# Fitting a helical minibinder to a DUF3889 domain-containing protein

This site on a DUF3889 domain-containing protein from Bacillaceae poses a problem of mixed chemistry. It has a greasy helical stretch near the N-terminus, and a helix and strands where aromatic and aliphatic side chains lie beside charged ones. A binder must cover nonpolar surface without stranding those charges away from water or a partner.

The target sequence: MNKLSKILSLSLLLCLMIMTMNFQNVKAQQPDYAKWGQMAIGEIKKKYADSEVTEYEYLGRTTVSNSKSRDTFDFVVKKNTEKNIVRVYVFFNPQTNQLINIQTKLIQQ

The starting binder, an 86-residue design with three helices: SELAKIAIKAIIKYIELEKELEKAGNNKEELKKVLKKFRSFFKKIQVDLLDLGGKLPPDSPPMQILNVLMDRVEKNIEFVEKLIAQ

This is the structural model for those sequences.
């Protein structure tokens, strides 16, 4: 096992150890965009039900106005050998933490 | 549990990728190809964790573990990206 493989293997084992060793003492906090990411993947799985979601990336938050912000996510959807990137815009009211709408856009590869 | 299922699949795939990494040896082009496969592997774990997170009660013990795993996977992706850039 070379150094690269050993380092990656150790990282995975540490993740598994964290699952079992520090369970009672872990203070788990979701990132503030996680709720919107969960809504975004739900929308993608509904629109692309015959595809597998293989990757996602959070692209950041943009302030549109005092009552409207946008979180942006990219999802890679795979059907057979075809891969597409779908960009998801989640608009929400940052004052009320309520969803406004979700828009999707197919990005050409 | 669903977390355990994700971890087991991840371990199996990781072993396959580790064998490919050893096979690449010191070949810079083959090494970079395998590192890109590791990147995709960790990104798939992110998707699985994101999807599971929407099904778990907030502040539950499984959700707390999931958030730690997500943070670790993000760090693993950053590490692999640095290796690819070399």
């Amino acid at each position: 096992m070379n150094k690269l493989s050993k380092i990656l293997s150790l990282s995975l084992l540490l993740c598994l150890m964290i699952m079992t060793m520090n369970f009672q003492n872990v203070k788990a906090q979701q990132p503030d965009y996680a709720k919107w990411g969960q809504m975004a993947i739900g929308e993608i799985k509904k629109k692309y039900a015959d595809s597998e979601v293989t990757e996602y990336e959070y692209l950041g938050r943009t302030t549109v106005s005092n009552s409207k912000s946008r979180d942006t996510f990219d999802f890679v959807v795979k059907k057979n050998t075809e891969k597409n990137i779908v960009r998801v815009y989640v608009f929400f009211n940052p004052q009320t933490n309520q969803l406004i709408n979700i828009q999707t856009k197919l990005i050409q590869q | 549990s669903e977390l355990a299922k994700i971890a087991i699949k991840a371990i199996i795939k990781y072993i396959e990728l580790e064998k490919e990494l050893e096979k690449a040896g010191n070949n810079k082009e083959e090494l970079k190809k395998v590192l890109k496969k590791f990147r995709s592997f960790f990104k798939k774990i992110q998707v699985d964790l994101l999807d599971l997170g929407g099904k778990l009660p907030p502040d539950s013990p499984p959700m707390q573990i999931l958030n730690v795993l997500m943070d670790r996977v993000e760090k693993n992706i950053e590490f692999v990206e640095k290796l690819i850039a070399q």

All structures and effects described here are model predictions, untested at the bench. Every substitution is in the binder, and each candidate is built from and compared with the parent sequence, meaning the best design so far.

## Candidate 1: L50E

Binder L50, on helix 2, nestles among target G37, Q38, I41, Y56 and F75, where helix meets strands. Glutamate here is strongly disfavored by the calculation, which no longer places the binder reliably. The likely cost is that of pushing a carboxylate into a largely nonpolar pocket.

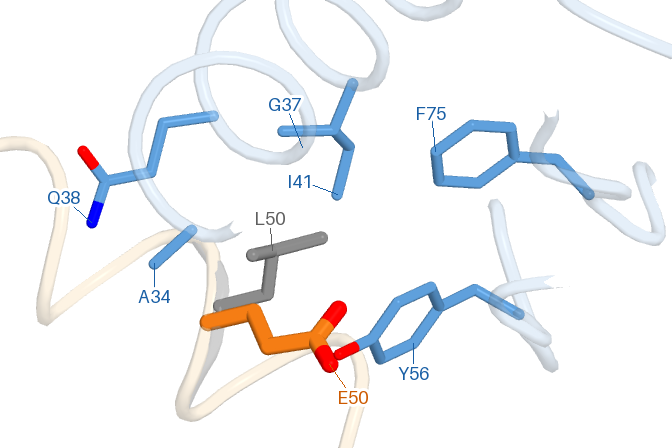
L50E laid onto the parent's pose near target I41, Y56 and F75, with the old side chain gray, the new one orange and target residues blue. Here and below, any dashes link polar atoms that lie close in one sampled model; the text goes by what most predictions agree on, which may be fewer bonds.

## Candidate 2: K43R/I65L/L83Y

Binder K43 lies against target E55, I65 against target F23, and L83 against target L4. The set is predicted to be harmless, though no improvement. R43 forms salt bridges with target E55 and E57, L65 adds contact with target I18, and Y83 keeps the old partner. Binder K44 loses its salt bridge to target E52, so gains and losses may cancel. The parent stays.

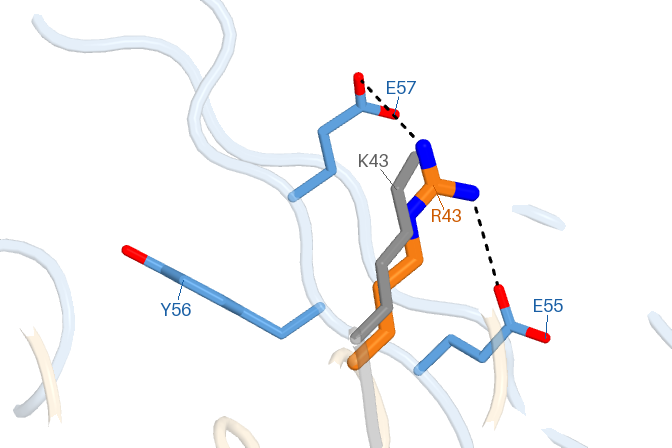
K43R beside target E55, Y56 and E57.

## Candidate 3: V68A

On helix 3, binder V68 rests against target I18 and V26. The predicted effect of shortening it is neutral, and the parent is kept. Alanine only grazes those residues and target A28, suggesting that this hydrophobic contact contributes little in the starting design.

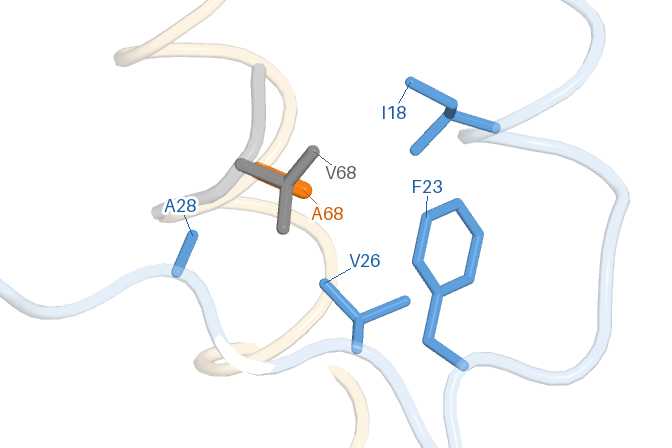
V68A with target I18, F23, V26 and A28.

## Candidate 4: A7L/L50A/M70H

Binder A7 and M70 lightly brush target L16 and Y56, respectively, while L50 fills its pocket. This candidate is predicted to bind far more weakly, and no dependable complex emerges. Alanine would leave the pocket underfilled, consistent with a need for nonpolar bulk there, but the other two substitutions could share the blame.

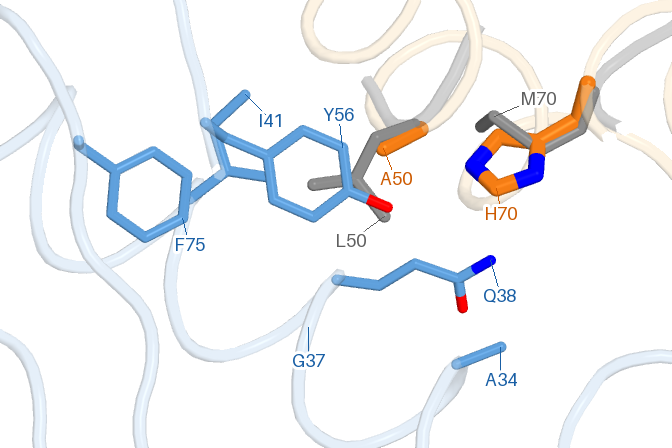
L50A and M70H laid onto the parent's pose near target Q38, I41, Y56 and F75.

## Candidate 5: G53M/M63L/M70Q

Binder G53 just reaches target Q38, M63 leans on target Q30, and M70 skims target Y56. The predicted effect is negative, with the binding arrangement left uncertain. Methionine might crowd the spot where glycine lets helix 2 approach the target, although nothing isolates that substitution.

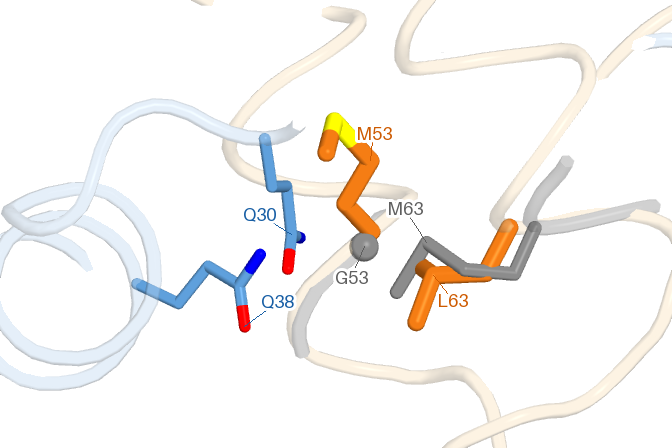
G53M and M63L near target Q38 and Q30.

## Candidate 6: K44E/G53E/L83M

Binder K44 lies along target T54 and forms a salt bridge with target E52. G53 is at the edge of target Q38, and L83 contacts target L4. The combination is predicted to be very harmful, and the binder finds no convincing placement. Charge reversal beside target E52 could turn attraction into repulsion, and the loss of G53 is a second suspect.

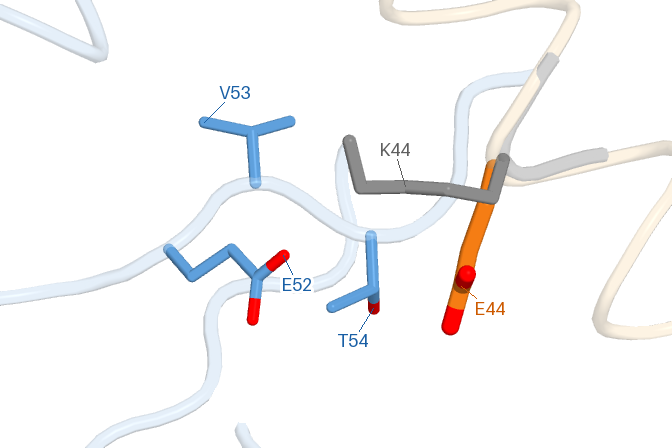
K44E laid onto the parent's pose beside target E52, V53 and T54.

## Candidate 7: P61W

Binder P61, at the start of helix 3, sits against target F23. The calculation disfavors tryptophan here and gives no trustworthy pose. An aromatic neighbor does not guarantee room for an indole, and proline may also help shape the beginning of the helix.

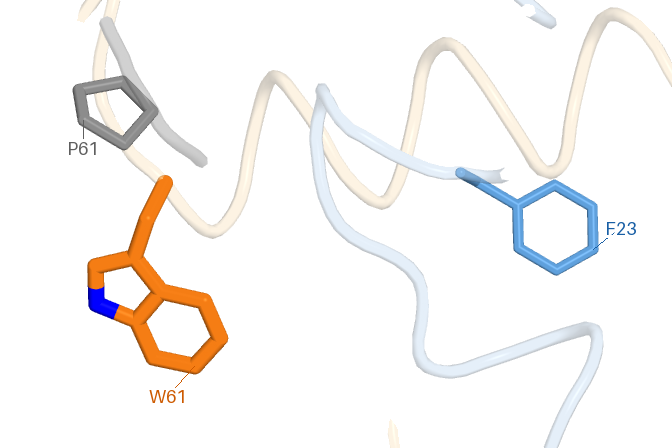
P61W next to target F23.

## Candidate 8: L3Q

Binder L3, on helix 1, makes only a glancing contact with target M19. The predicted effect is strongly negative, and the docking becomes unreliable. So slight a contact does not explain this; perhaps the leucine helps hold the binder's own helices together.

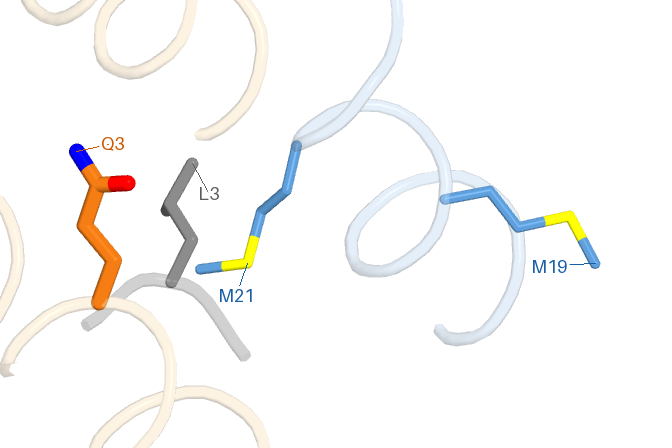
L3Q near target M19 and M21.

## Candidate 9: I65G

Binder I65, on helix 3, presses against target F23. Removing its side chain is favored by the calculation, and I65G enters the parent sequence. Glycine makes no lasting contact with the target, and the binder settles into a different position. The gain may come from that resettling, since the local contacts offer no explanation.

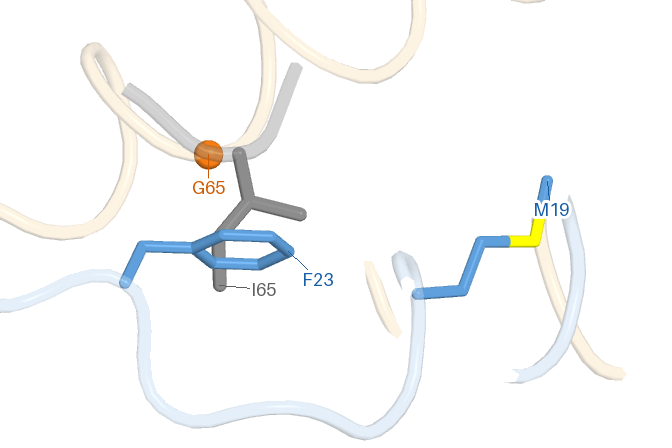
I65G near target M19 and F23.

## Candidate 10: G65I/V68F/N76H

In the new parent, binder V68 touches target V26, while G65 and N76 have no consistent partners. The calculation is indifferent to this set, so it is not adopted. As the binder moves, I65 meets target N22 and F23, F68 meets target I18, and H76 hydrogen-bonds to target S11. Binder K44 loses target E52, and N67 its hydrogen bond to target Q30. Glycine at 65 thus seems dispensable when other substitutions accompany the isoleucine.

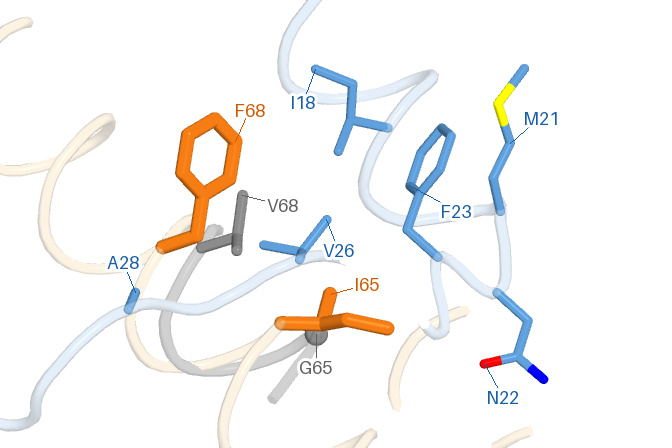
V68F and G65I among target I18, N22, F23 and V26.

## Candidate 11: E18F/F38S/K43F/V47E

Binder E18 grazes target S9, and F38 has no persistent target contact. K43 forms a salt bridge with target E55, and V47 lies across target V53, T54 and E55. The candidate is predicted to bind much more weakly, with no well-defined complex. Removing a positive charge and adding a negative one beside an acidic strand is a plausible cause, though F38S could also loosen the binder's core.

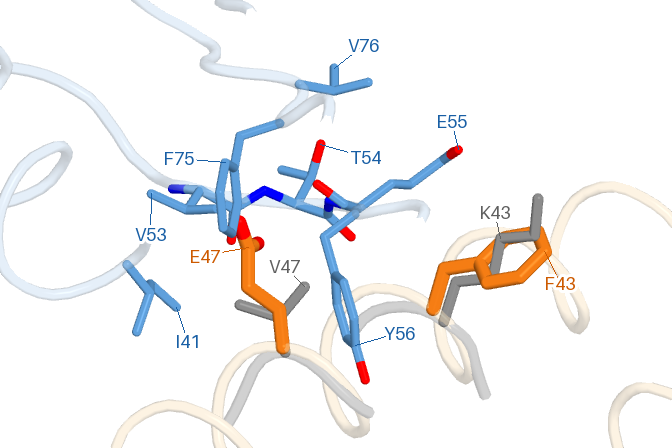
V47E and K43F laid onto the parent's pose along target V53, T54, E55 and Y56.

## Candidate 12: E22D/K44R/V68K/F79A

Binder K44 pairs with target E52 and touches target T54, and V68 contacts target V26. Neither E22 nor F79 engages the target consistently. Together, the substitutions are predicted to be harmful. R44 keeps the salt bridge and K68 reaches target V26 and A28, but the binder shifts. Its L50 loses target G37 and F75, and its D51 no longer rests against target K45. That looser seating of helix 2 may explain the decline.

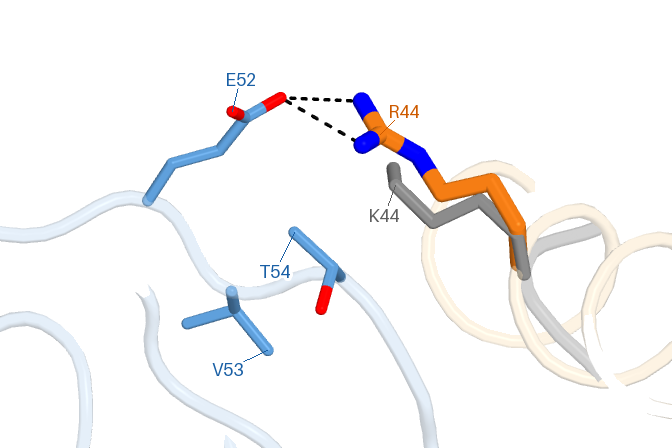
K44R beside target E52, V53 and T54.

## Candidate 13: R72Q

Binder R72, on helix 3, touched target C15 in the starting design but has no regular partner in this parent. Glutamine is heavily disfavored by the calculation, and the binder's position becomes indeterminate. The contacts do not account for this. The arginine might matter through overall charge or interactions within the binder.

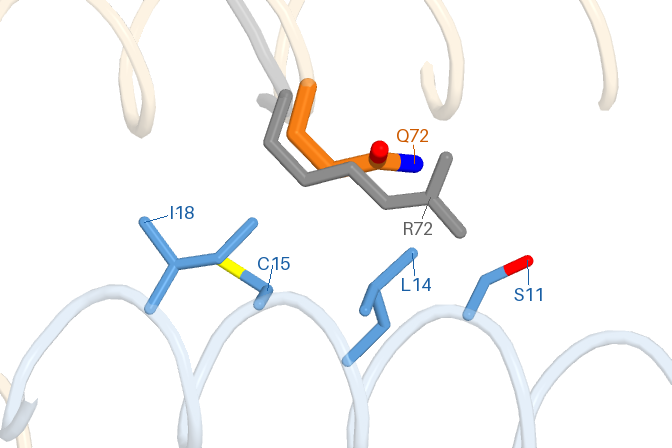
R72Q near target S11, L14, C15 and I18.

## Candidate 14: F42Y

Binder F42, on helix 2, originally touched target L8 but no longer does so consistently. Tyrosine is predicted to be harmless, without displacing the parent. It makes no sustained target contact either, and presumably the preserved ring does the same structural job.

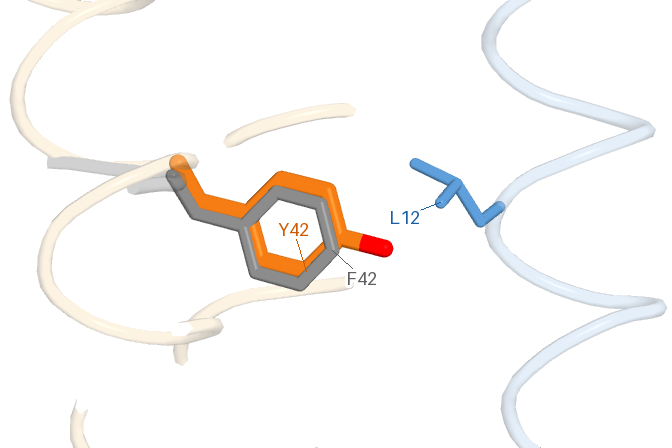
F42Y with target L12.

## Candidate 15: E22A/N67Y/N76S

Binder N67 lies against target A28 and Q30 and hydrogen-bonds to the latter, while E22 and N76 lack stable partners. The predicted effect is negative. In a repositioned complex, Y67 contacts target Q30 and A34 and hydrogen-bonds to target Q38, while S76 brushes target S11 and C15. The compact amide may suit this loop better than a ring, but the three effects cannot be separated.

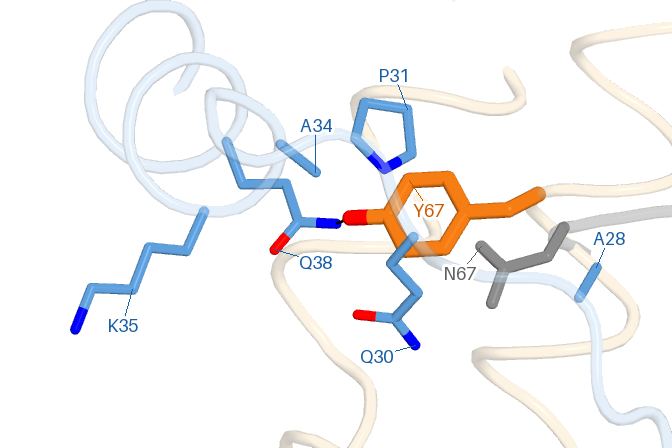
N67Y among target A28, Q30, A34 and Q38.

## Candidate 16: E18I

Binder E18, on helix 1, has only a faint contact with target S9. Isoleucine leaves predicted binding essentially unchanged, and the parent stands. It finds no regular partner, although the binder moves and its L21 gains contact with target L4. This tolerance suggests that losing the glutamate was not, by itself, the trouble in candidate 11.

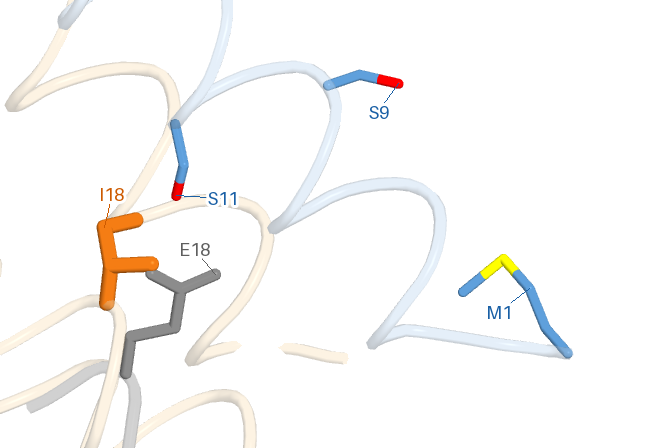
E18I near target M1, S9 and S11.

## Candidate 17: Y14Q/G54S/L69M

Binder Y14 and G54 only skim target S9 and Q38, respectively, and L69 has no persistent partner. This candidate is predicted to bind more tightly and becomes the parent sequence. Q14 hydrogen-bonds to the backbone of target L8 and touches target L12, S54 rests on target Q38, and M69 reaches target C15 and M19. Binder K43 gains a salt bridge to target E57 as K44 loses its own to target E52. Flexible glutamine and methionine may fit the N-terminal helical stretch better, but the credit belongs to the set.

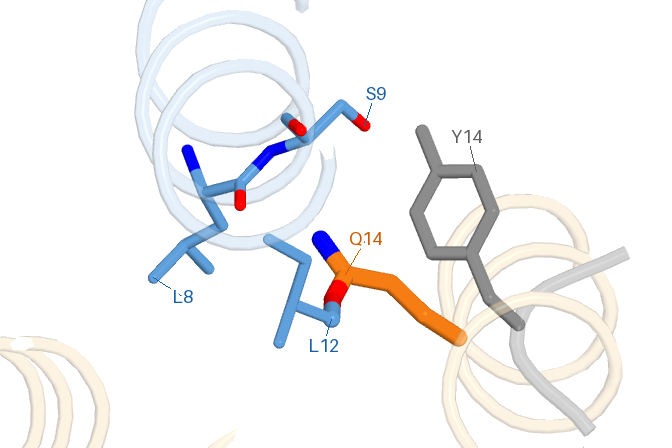
Y14Q beside target L8, S9 and L12.

## Candidate 18: R39Y/I45V/S54G/P62E

Binder S54 contacts target Q38, whereas R39, I45 and P62 make no sustained contact. The combination is predicted to be helpful and is carried forward. Y39 grazes target E55, the restored G54 only brushes target Q38, and V45 and E62 stay unengaged. Binder K43 trades its salt bridge with target E57 for a hydrogen bond to the backbone of target Y56, and K44 regains target E52. The benefit is probably indirect, through the seating of helix 2, and evidently does not require serine at 54.

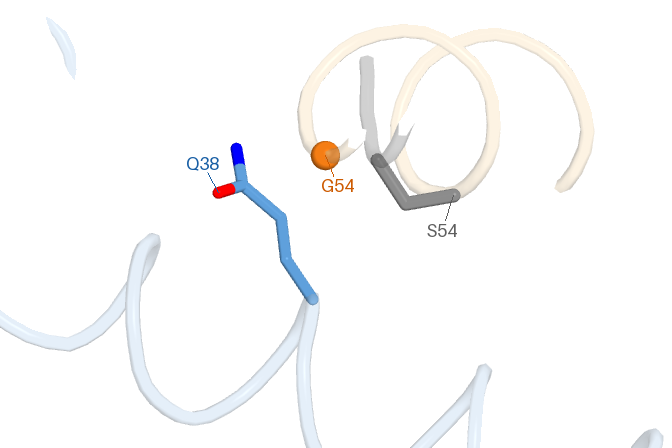
S54G next to target Q38.

## Candidate 19: I11T/M63K/V68A

Binder I11 has no consistent target partner, M63 lightly meets target Q30, and V68 contacts target I18 and V26. The predicted effect is sharply negative, and no credible complex remains. V68A was tolerated in the starting design, which casts suspicion on the two more polar replacements, although V68 may matter more in this parent.

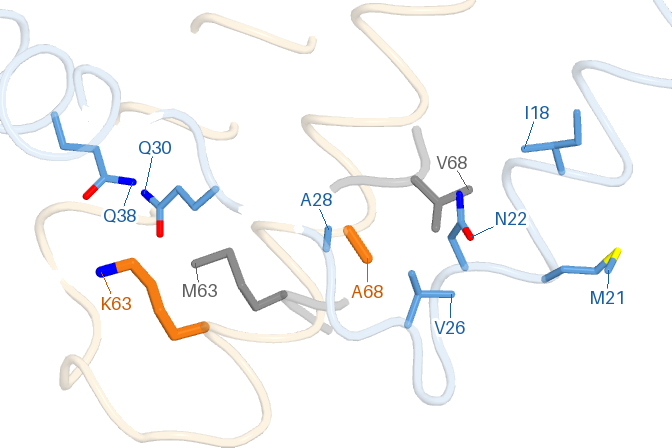
V68A and M63K near target I18, V26, A28 and Q30.

## What this target wants from a binder

The best design overall is candidate 18. It carries Y14Q/R39Y/I45V/P62E/I65G/L69M, is strongly favored over the start, and has a confidently modelled interface.

Its sequence: SELAKIAIKAIIKQIELEKELEKAGNNKEELKKVLKKFYSFFKKVQVDLLDLGGKLPPDSPEMQGLNVMMDRVEKNIEFVEKLIAQ

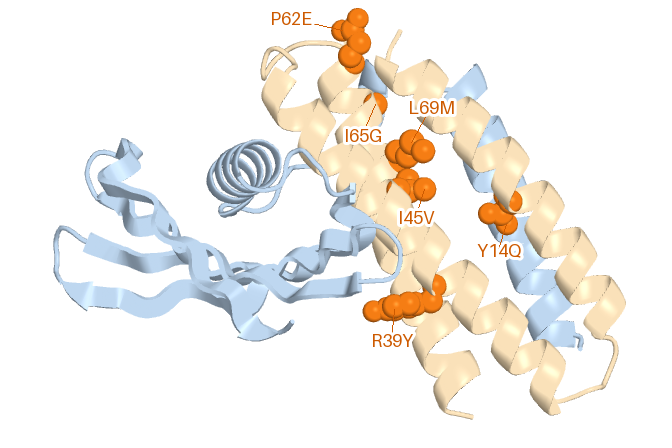
The whole final complex, with the target pale blue, the binder pale orange and side chains that differ from the start as orange spheres.

The predictions favor an interface centered on binder helix 2. The clearest preference is for a nonpolar side chain such as leucine at 50, in the pocket formed by target G37, Q38, I41, Y56 and F75. Nearby, binder V47 and Q46 cover the target strand from V53 to Y56. Complementary charges flank them: basic residues at binder 43 and 44 face target E55 and E52, though individual salt bridges come and go, and binder D51 pairs with target K45. Binder K55 also lies close to that target lysine, an untested possible repulsion.

Further out, hydrophobic binder L21, F38, F79 and L83 cover target L4, I7 and L8. Binder N67 follows the target loop from A28 to Q30, and V68 meets target I18 and V26, with some latitude in size. Position 65 needs no side chain at all.

The calculations argue against glutamate at binder 50, tryptophan at 61, and glutamine at 3 or 72, even though L3 and R72 hardly engaged the target when replaced. With less certainty, since these came in combinations, they also discourage shrinking L50, enlarging G53, and placing acidic residues at 44 or 47 opposite the target's acidic strand.